Scientist: The target is a Roadblock/LAMTOR2 domain-containing protein from a Deltaproteobacteria bacterium: MTFREILERIVLQTPGALAGAVMAADGIPIDELEREEGSVDLTAVAVEFQRVLDQARKVAGALYGPSGGGLEELILITSVHQLYFRQIDDEFFVTIALKTTGSLGKARYLVRSLLQELRDAL

The starting binder is a nanobody: EVQLVESGGGQVETGGSLRLSCQASGSTFRIKVYAWFRQRPGKEREFVATILVKYGTTTYGSSVKGRFTISRDNAKSTVYLQMNSLKPEDTAVYYCYALIRGSHSWGQGTQVTVSS

In silico complex, binder last:
């Protein structure tokens, strides 16, 4: 499956999902899908989001020491949006944006169930 | 072990066009993603466009979407950025970027100046 096909499955089957993106290191967007044009521009926020992830990775490292595991998932909930992050491999991750009323649990489930397909699409 | 060299920068009037080129050399078969970034005066480096090697999927920054086009010549390991309808705000040093598994490379940059 392509990244686009995987994103379509996740975003279109998740109630309240607005957008999804596959991103690489340094905040580089690889592919993205908006359920409605102009609803959420994940590319526009990618640099700031990458900075948040970098700090979260530092926290994860501090908790586990030099042999600890890396950051696997992060959930950011604001008054307007929910953002779900999932690491695919060392260089790539997927992000799903949802309305505050969106089904975060469904988004997380679909991403986890398609994780191997995401890795194979690299 | 991937080197990137940009070319095609220069001066152009508002509304004009330029085409940037990025020649990749070395282990180019390992490249997964090519991208263009730019750094405007006094600003941090910002994303412009990407192309995924495997599927040719392209993505653009919101400020350039519809005006800029990234493309690739597989046979020559060359990536292009066609810049149309240029504005003074597009004045920047433009950088080519290549992502490979576990590493990345930046070019040295090429200056683009858009005059009123």

Where do they meet?

Colleague: The target offers a strand segment around Ile28, Pro29 and Ile30, with hydrophobic Phe3 and Phe92, acidic loop residues such as Asp26 and Glu91, and its chain end at Leu122. The nanobody uses all three CDRs and some framework. Numbering is sequential along each chain, with no antibody scheme. All structures and effects here come from computer prediction, not measurement.

Scientist: Can I order Y55N without worrying about losing binding?

Colleague: Yes, binding is predicted to improve. Tyr55 in CDR2 only grazes the target's Ala121, and the smaller Asn grazes both Ala121 and Phe3. The ring seems to contribute little, though such faint contacts don't explain the gain. This mutant becomes the working design.

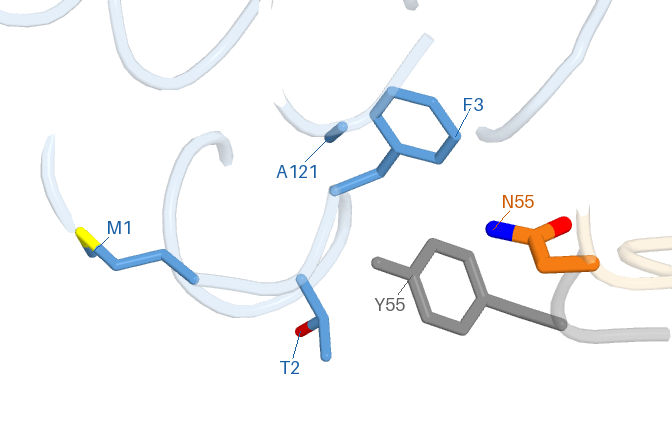
Y55N near the target's Phe3 and Ala121, with the old side chain gray, the new one orange and target residues blue. Throughout, dashed lines are the polar contacts of just the one model drawn; the discussion ignores those that don't recur across predictions.

Scientist: What does K54F do to the strength of the complex?

Colleague: It weakens it severely in the prediction. Lys54 in CDR2 hydrogen-bonds to the backbone of the target's Asp120 and Leu122 and rests against Leu122. With Phe, no reliable binding arrangement emerges. A phenyl ring cannot donate those hydrogen bonds, which probably anchor the loop, so Lys stays.

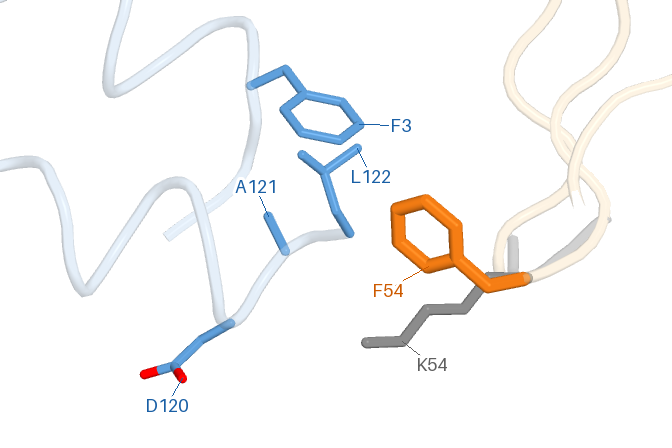
K54F laid onto the earlier design's pose, beside the target's Asp120, Ala121 and Leu122.

Scientist: How does the K32W mutant fare against the working design?

Colleague: It is predicted to fare worse. Lys32 in CDR1 forms a salt bridge with the target's Glu91 and lies against Phe92. Trp keeps the Phe92 contact but has no charge for the bridge, and the binder's Leu99 and Arg101 also lose their packing on Glu91. That acidic loop appears to favor a positive partner here, so we keep Lys.

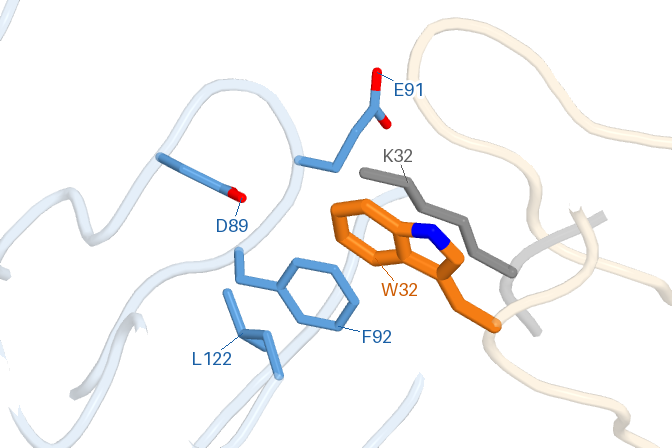
K32W near the target's Glu91 and Phe92.

Scientist: Is G102S safe to order?

Colleague: Yes, binding is expected to hold steady. Gly102 in CDR3 hydrogen-bonds to the target's Glu91 through its own backbone, and Ser does the same. That bond needs no particular side chain, which may be why little changes. With no gain, Gly stays.

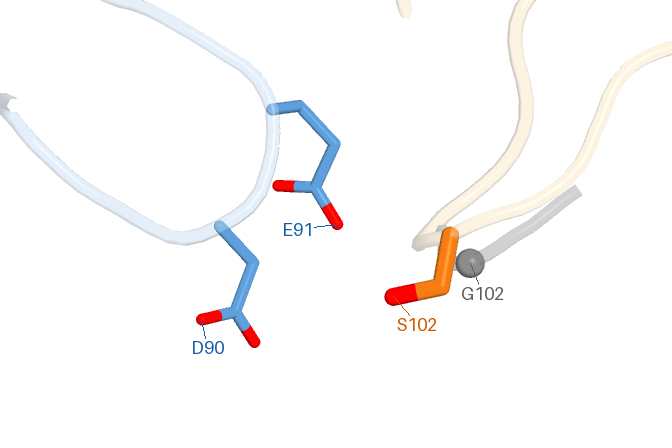
G102S beside the target's Asp90 and Glu91.

Scientist: What effect does A35V have on the complex?

Colleague: Nothing notable is predicted. Ala35 in CDR1 just brushes the target's Ile28, while the larger Val packs against it. Several binder residues already contact Ile28, so another may add little. The mutation isn't carried forward.

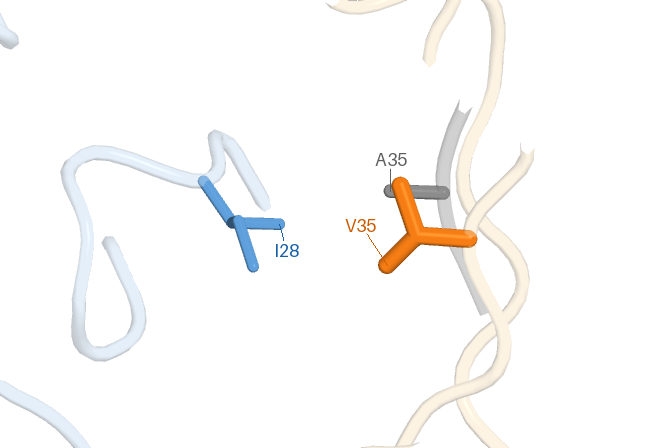
A35V next to the target's Ile28.

Scientist: How does T50F compare with the working design?

Colleague: It fares far worse in the model. Thr50 in CDR2 sits against the target's Ile28, and with Phe the complex has no dependable predicted structure. Although Ile28 is hydrophobic, the space beside it is probably too tight for a ring. The mutant is dropped.

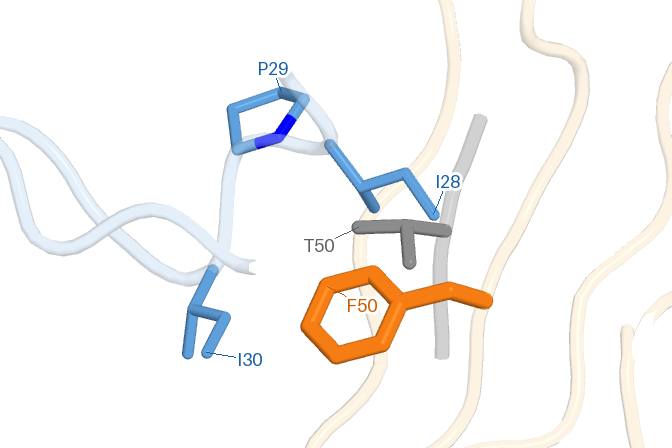
T50F by the target's Ile28, Pro29 and Ile30.

Scientist: Can I order T58V without losing binding?

Colleague: Yes, predicted binding stays about level. Thr58 in CDR2 makes only glancing contact with the target's Ile30, and Val has no consistent contact. The position seems too peripheral for swapping a hydroxyl for a methyl to matter. Thr remains.

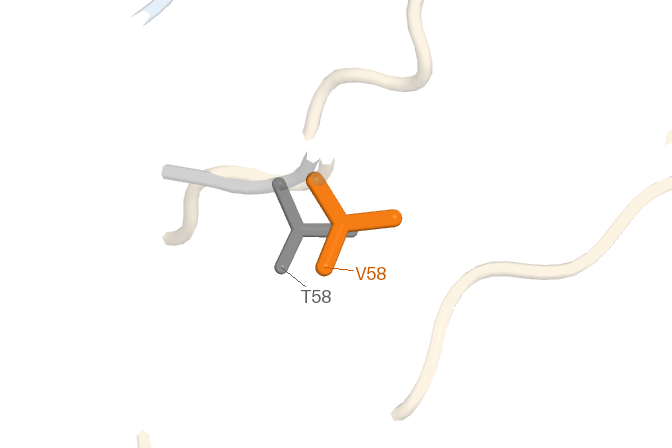
T58V, with no target residue close enough to be drawn.

Scientist: What does R101V do to the complex's strength?

Colleague: Nothing notable, by the prediction. Arg101 in CDR3 makes a salt bridge with the target's Asp90 and packs against Glu91. Val gives up the bridge and scarcely reaches Glu91. Exposed salt bridges are often worth little because water competes for the charges, and that may apply here. We keep Arg.

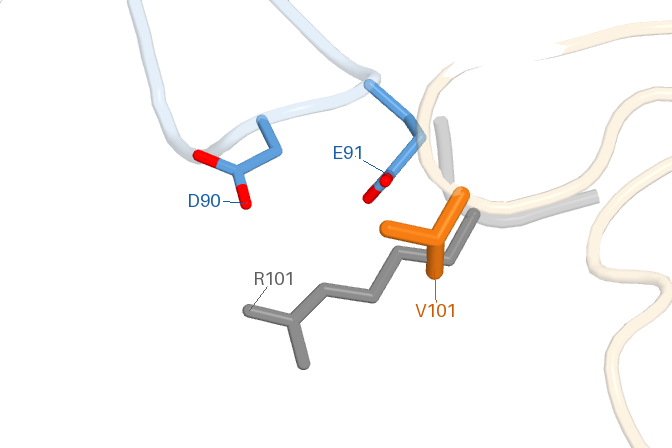
R101V near the target's Asp90 and Glu91.

Scientist: How does the T50V mutant fare?

Colleague: It is predicted to fare better than the working design. Both Thr and Val pack against the target's Ile28. The binder's framework Phe47 now reaches Ile28 too, while its Val33 loses contact with Ile30. Val has nearly Thr's shape with a methyl replacing the hydroxyl, so it plausibly suits this greasy spot without the bulk of Phe. T50V joins Y55N in the working design.

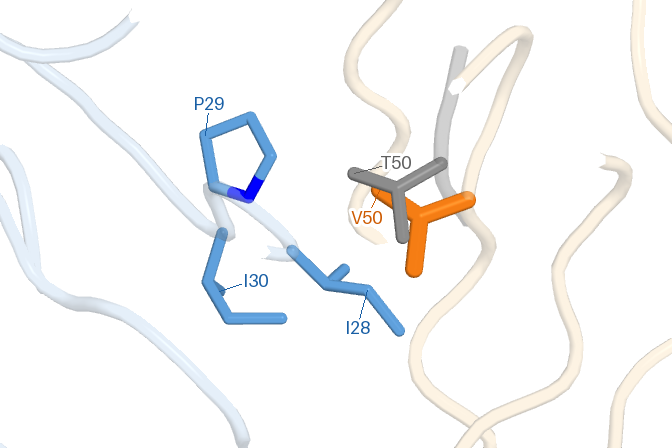
T50V by the target's Ile28, Pro29 and Ile30.

Scientist: Could I order L52F without risking binding?

Colleague: Yes, binding is expected to stay much the same. Leu52 in CDR2 packs against the target's Phe3 and Phe92, and Phe adds Ile30 and Leu122. The binder's Val33 also regains Ile30, and its Thr57 meets Asp31. There seems to be room for a ring, but the extra contacts bring no predicted gain, so Leu stays.

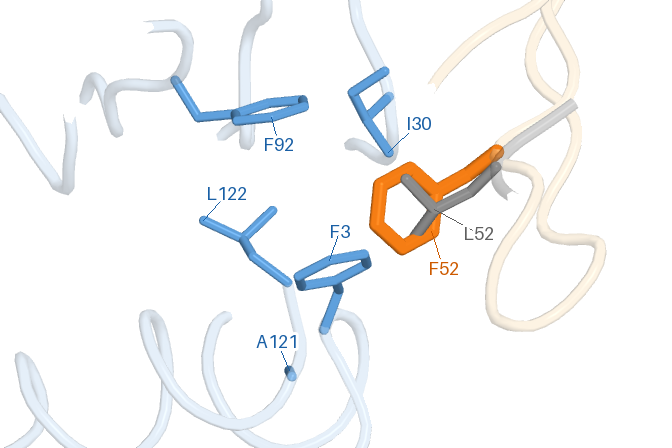
L52F among the target's Phe3, Ile30, Phe92 and Leu122.

Scientist: And what does G102N do to the complex?

Colleague: Nothing notable in the model. Asn keeps the backbone hydrogen bond to the target's Glu91, just as Gly and Ser do. This again suggests that the main chain does the work at this CDR3 position. The working design is unchanged.

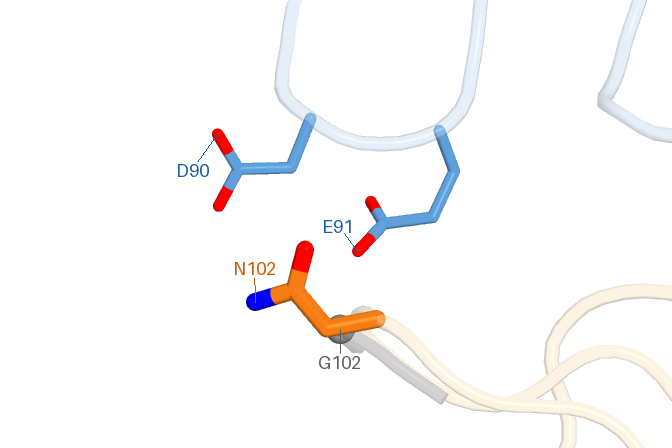
G102N beside the target's Asp90 and Glu91.

Scientist: How does T59N fare against the working design?

Colleague: Better, according to the prediction. Thr59 in CDR2 packs on the target's Pro29 and hydrogen-bonds to the Ile30 backbone. Asn instead bonds to the Pro29 backbone, leans on Ile30 and adds a hydrogen bond to Glu32. Its longer amide seems well suited to linking these polar groups.

Elsewhere, the binder's Asn55 gains a hydrogen bond to the target's Ala121 backbone, its His104 gains one to Asp26, and its Thr57 settles against Phe3, so the benefit may be spread across the interface. T59N enters the working design.

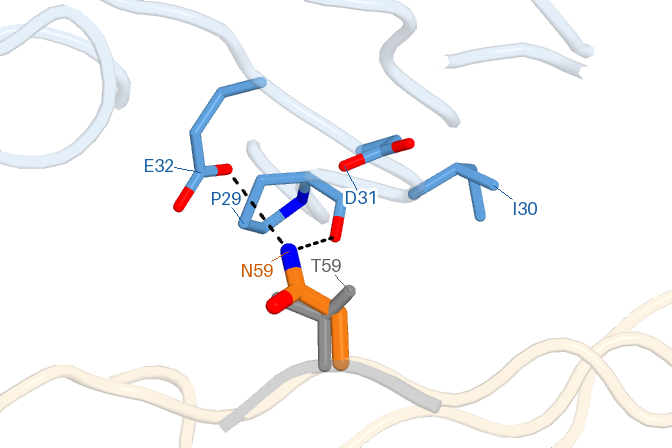
T59N alongside the target's Pro29, Ile30, Asp31 and Glu32.

Scientist: Can I order R101K and keep binding?

Colleague: Yes, binding is predicted to hold. In the current working design, Arg101 only packs against the target's Glu91. Lys packs against both Asp90 and Glu91 and forms a salt bridge with Asp90. Gaining that bridge seems to matter as little as losing it did with Val, so Arg stays.

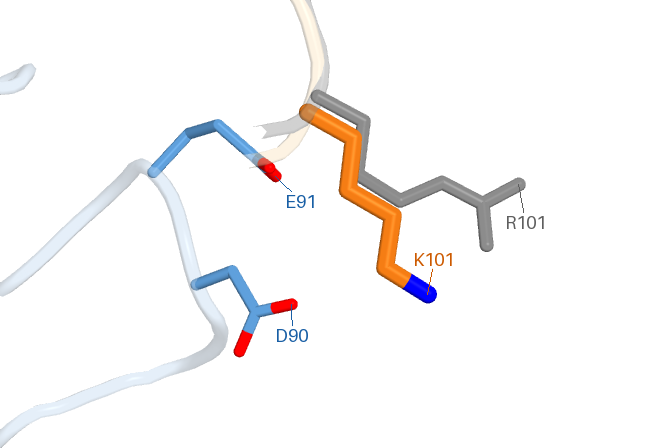
R101K near the target's Asp90 and Glu91.

Scientist: What does R101T do to the strength of the complex?

Colleague: Nothing notable is expected. Thr packs against the target's Glu91 as Arg does, though the binder's Thr57 slips off Phe3. With charged, polar and hydrophobic residues all performing alike, position 101 looks permissive. We don't take the mutation forward.

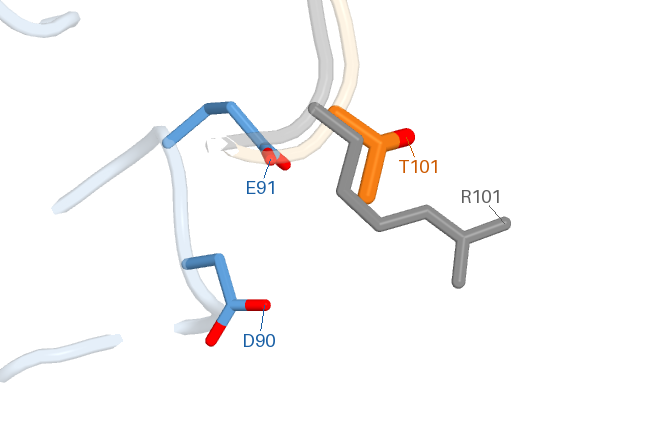
R101T near the target's Asp90 and Glu91.

Scientist: How does the N59D mutant compare?

Colleague: It is predicted to fare worse than the working design. Asp still packs against the target's Pro29 and Ile30, but loses Asn's hydrogen bonds to the Pro29 backbone and Glu32. The binder's Asn55 bond to Ala121 and Thr57 contact with Phe3 also go. Asp resembles Asn in shape, yet it lacks the donor group and puts a negative charge near Glu32, which likely explains the drop. Asn stays.

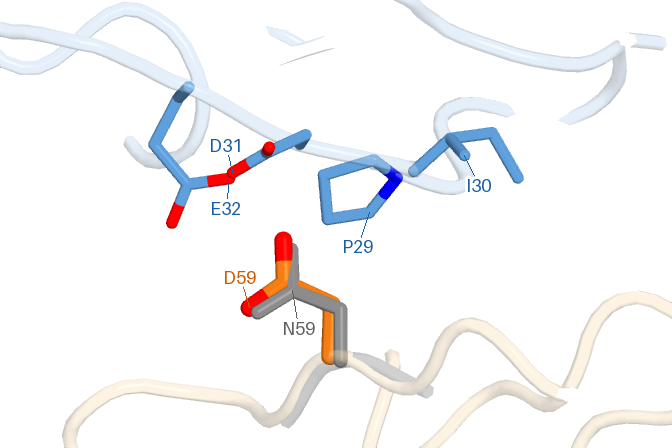
N59D alongside the target's Pro29, Ile30, Asp31 and Glu32.

Scientist: Can I order Y97L without worrying about binding?

Colleague: No, predicted binding drops. Tyr97 in CDR3 hydrogen-bonds to the target's Asp26 and packs against Asp26 and Ile28. Leu, shorter and without a hydroxyl, only skims them. The binder's Arg101 gains a backbone hydrogen bond to Glu91, but its Asn55, Thr57 and Leu99 lose contacts with Ala121, Phe3 and Glu91, respectively. Tyr probably helps through both reach and hydrogen bonding, so we keep it.

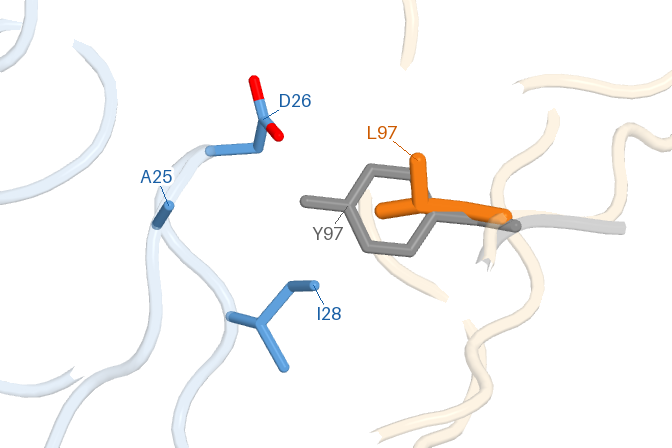
Y97L near the target's Ala25, Asp26 and Ile28.

Scientist: Which design comes out best overall?

Colleague: The one carrying Y55N, T50V and T59N, which is predicted to be far better than the start and has a confidently modelled interface: EVQLVESGGGQVETGGSLRLSCQASGSTFRIKVYAWFRQRPGKEREFVAVILVKNGTTNYGSSVKGRFTISRDNAKSTVYLQMNSLKPEDTAVYYCYALIRGSHSWGQGTQVTVSS

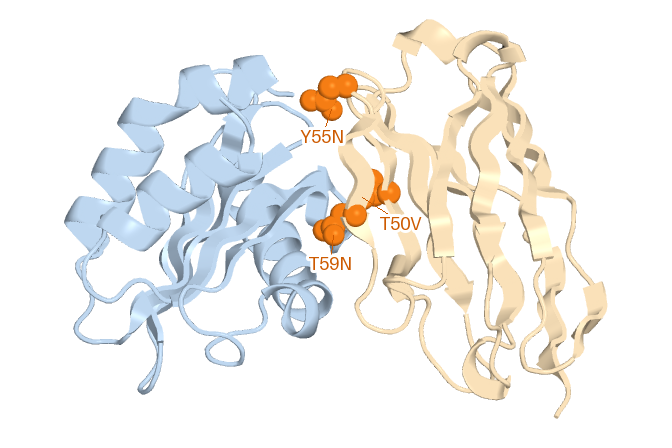
The whole final complex, with the target pale blue, the binder pale orange and the side chains that differ from the start as orange spheres.

Scientist: So what does this target want from a binder?

Colleague: The predictions favor hydrophobic packing with well-placed polar partners around it. The target's Ile28 is covered by the binder's Phe37, Phe47, Tyr97 and a compact Val50. Its Phe3 and Phe92 accept either Leu or Phe at binder position 52.

On the polar side, they favor Lys54 for the backbone at the target's chain end, Lys32 for Glu91, Tyr97 for Asp26, and a neutral Asn59 for the Pro29 backbone and Glu32. Asn is also preferred over Tyr at 55. Binder positions 35, 58, 101 and 102 tolerate the substitutions tried, without benefit.

The predictions argue against a bulky ring at 50, aromatic replacements for Lys32 or Lys54, a negative charge at 59, and trading Tyr97 for a shorter side chain that cannot hydrogen-bond.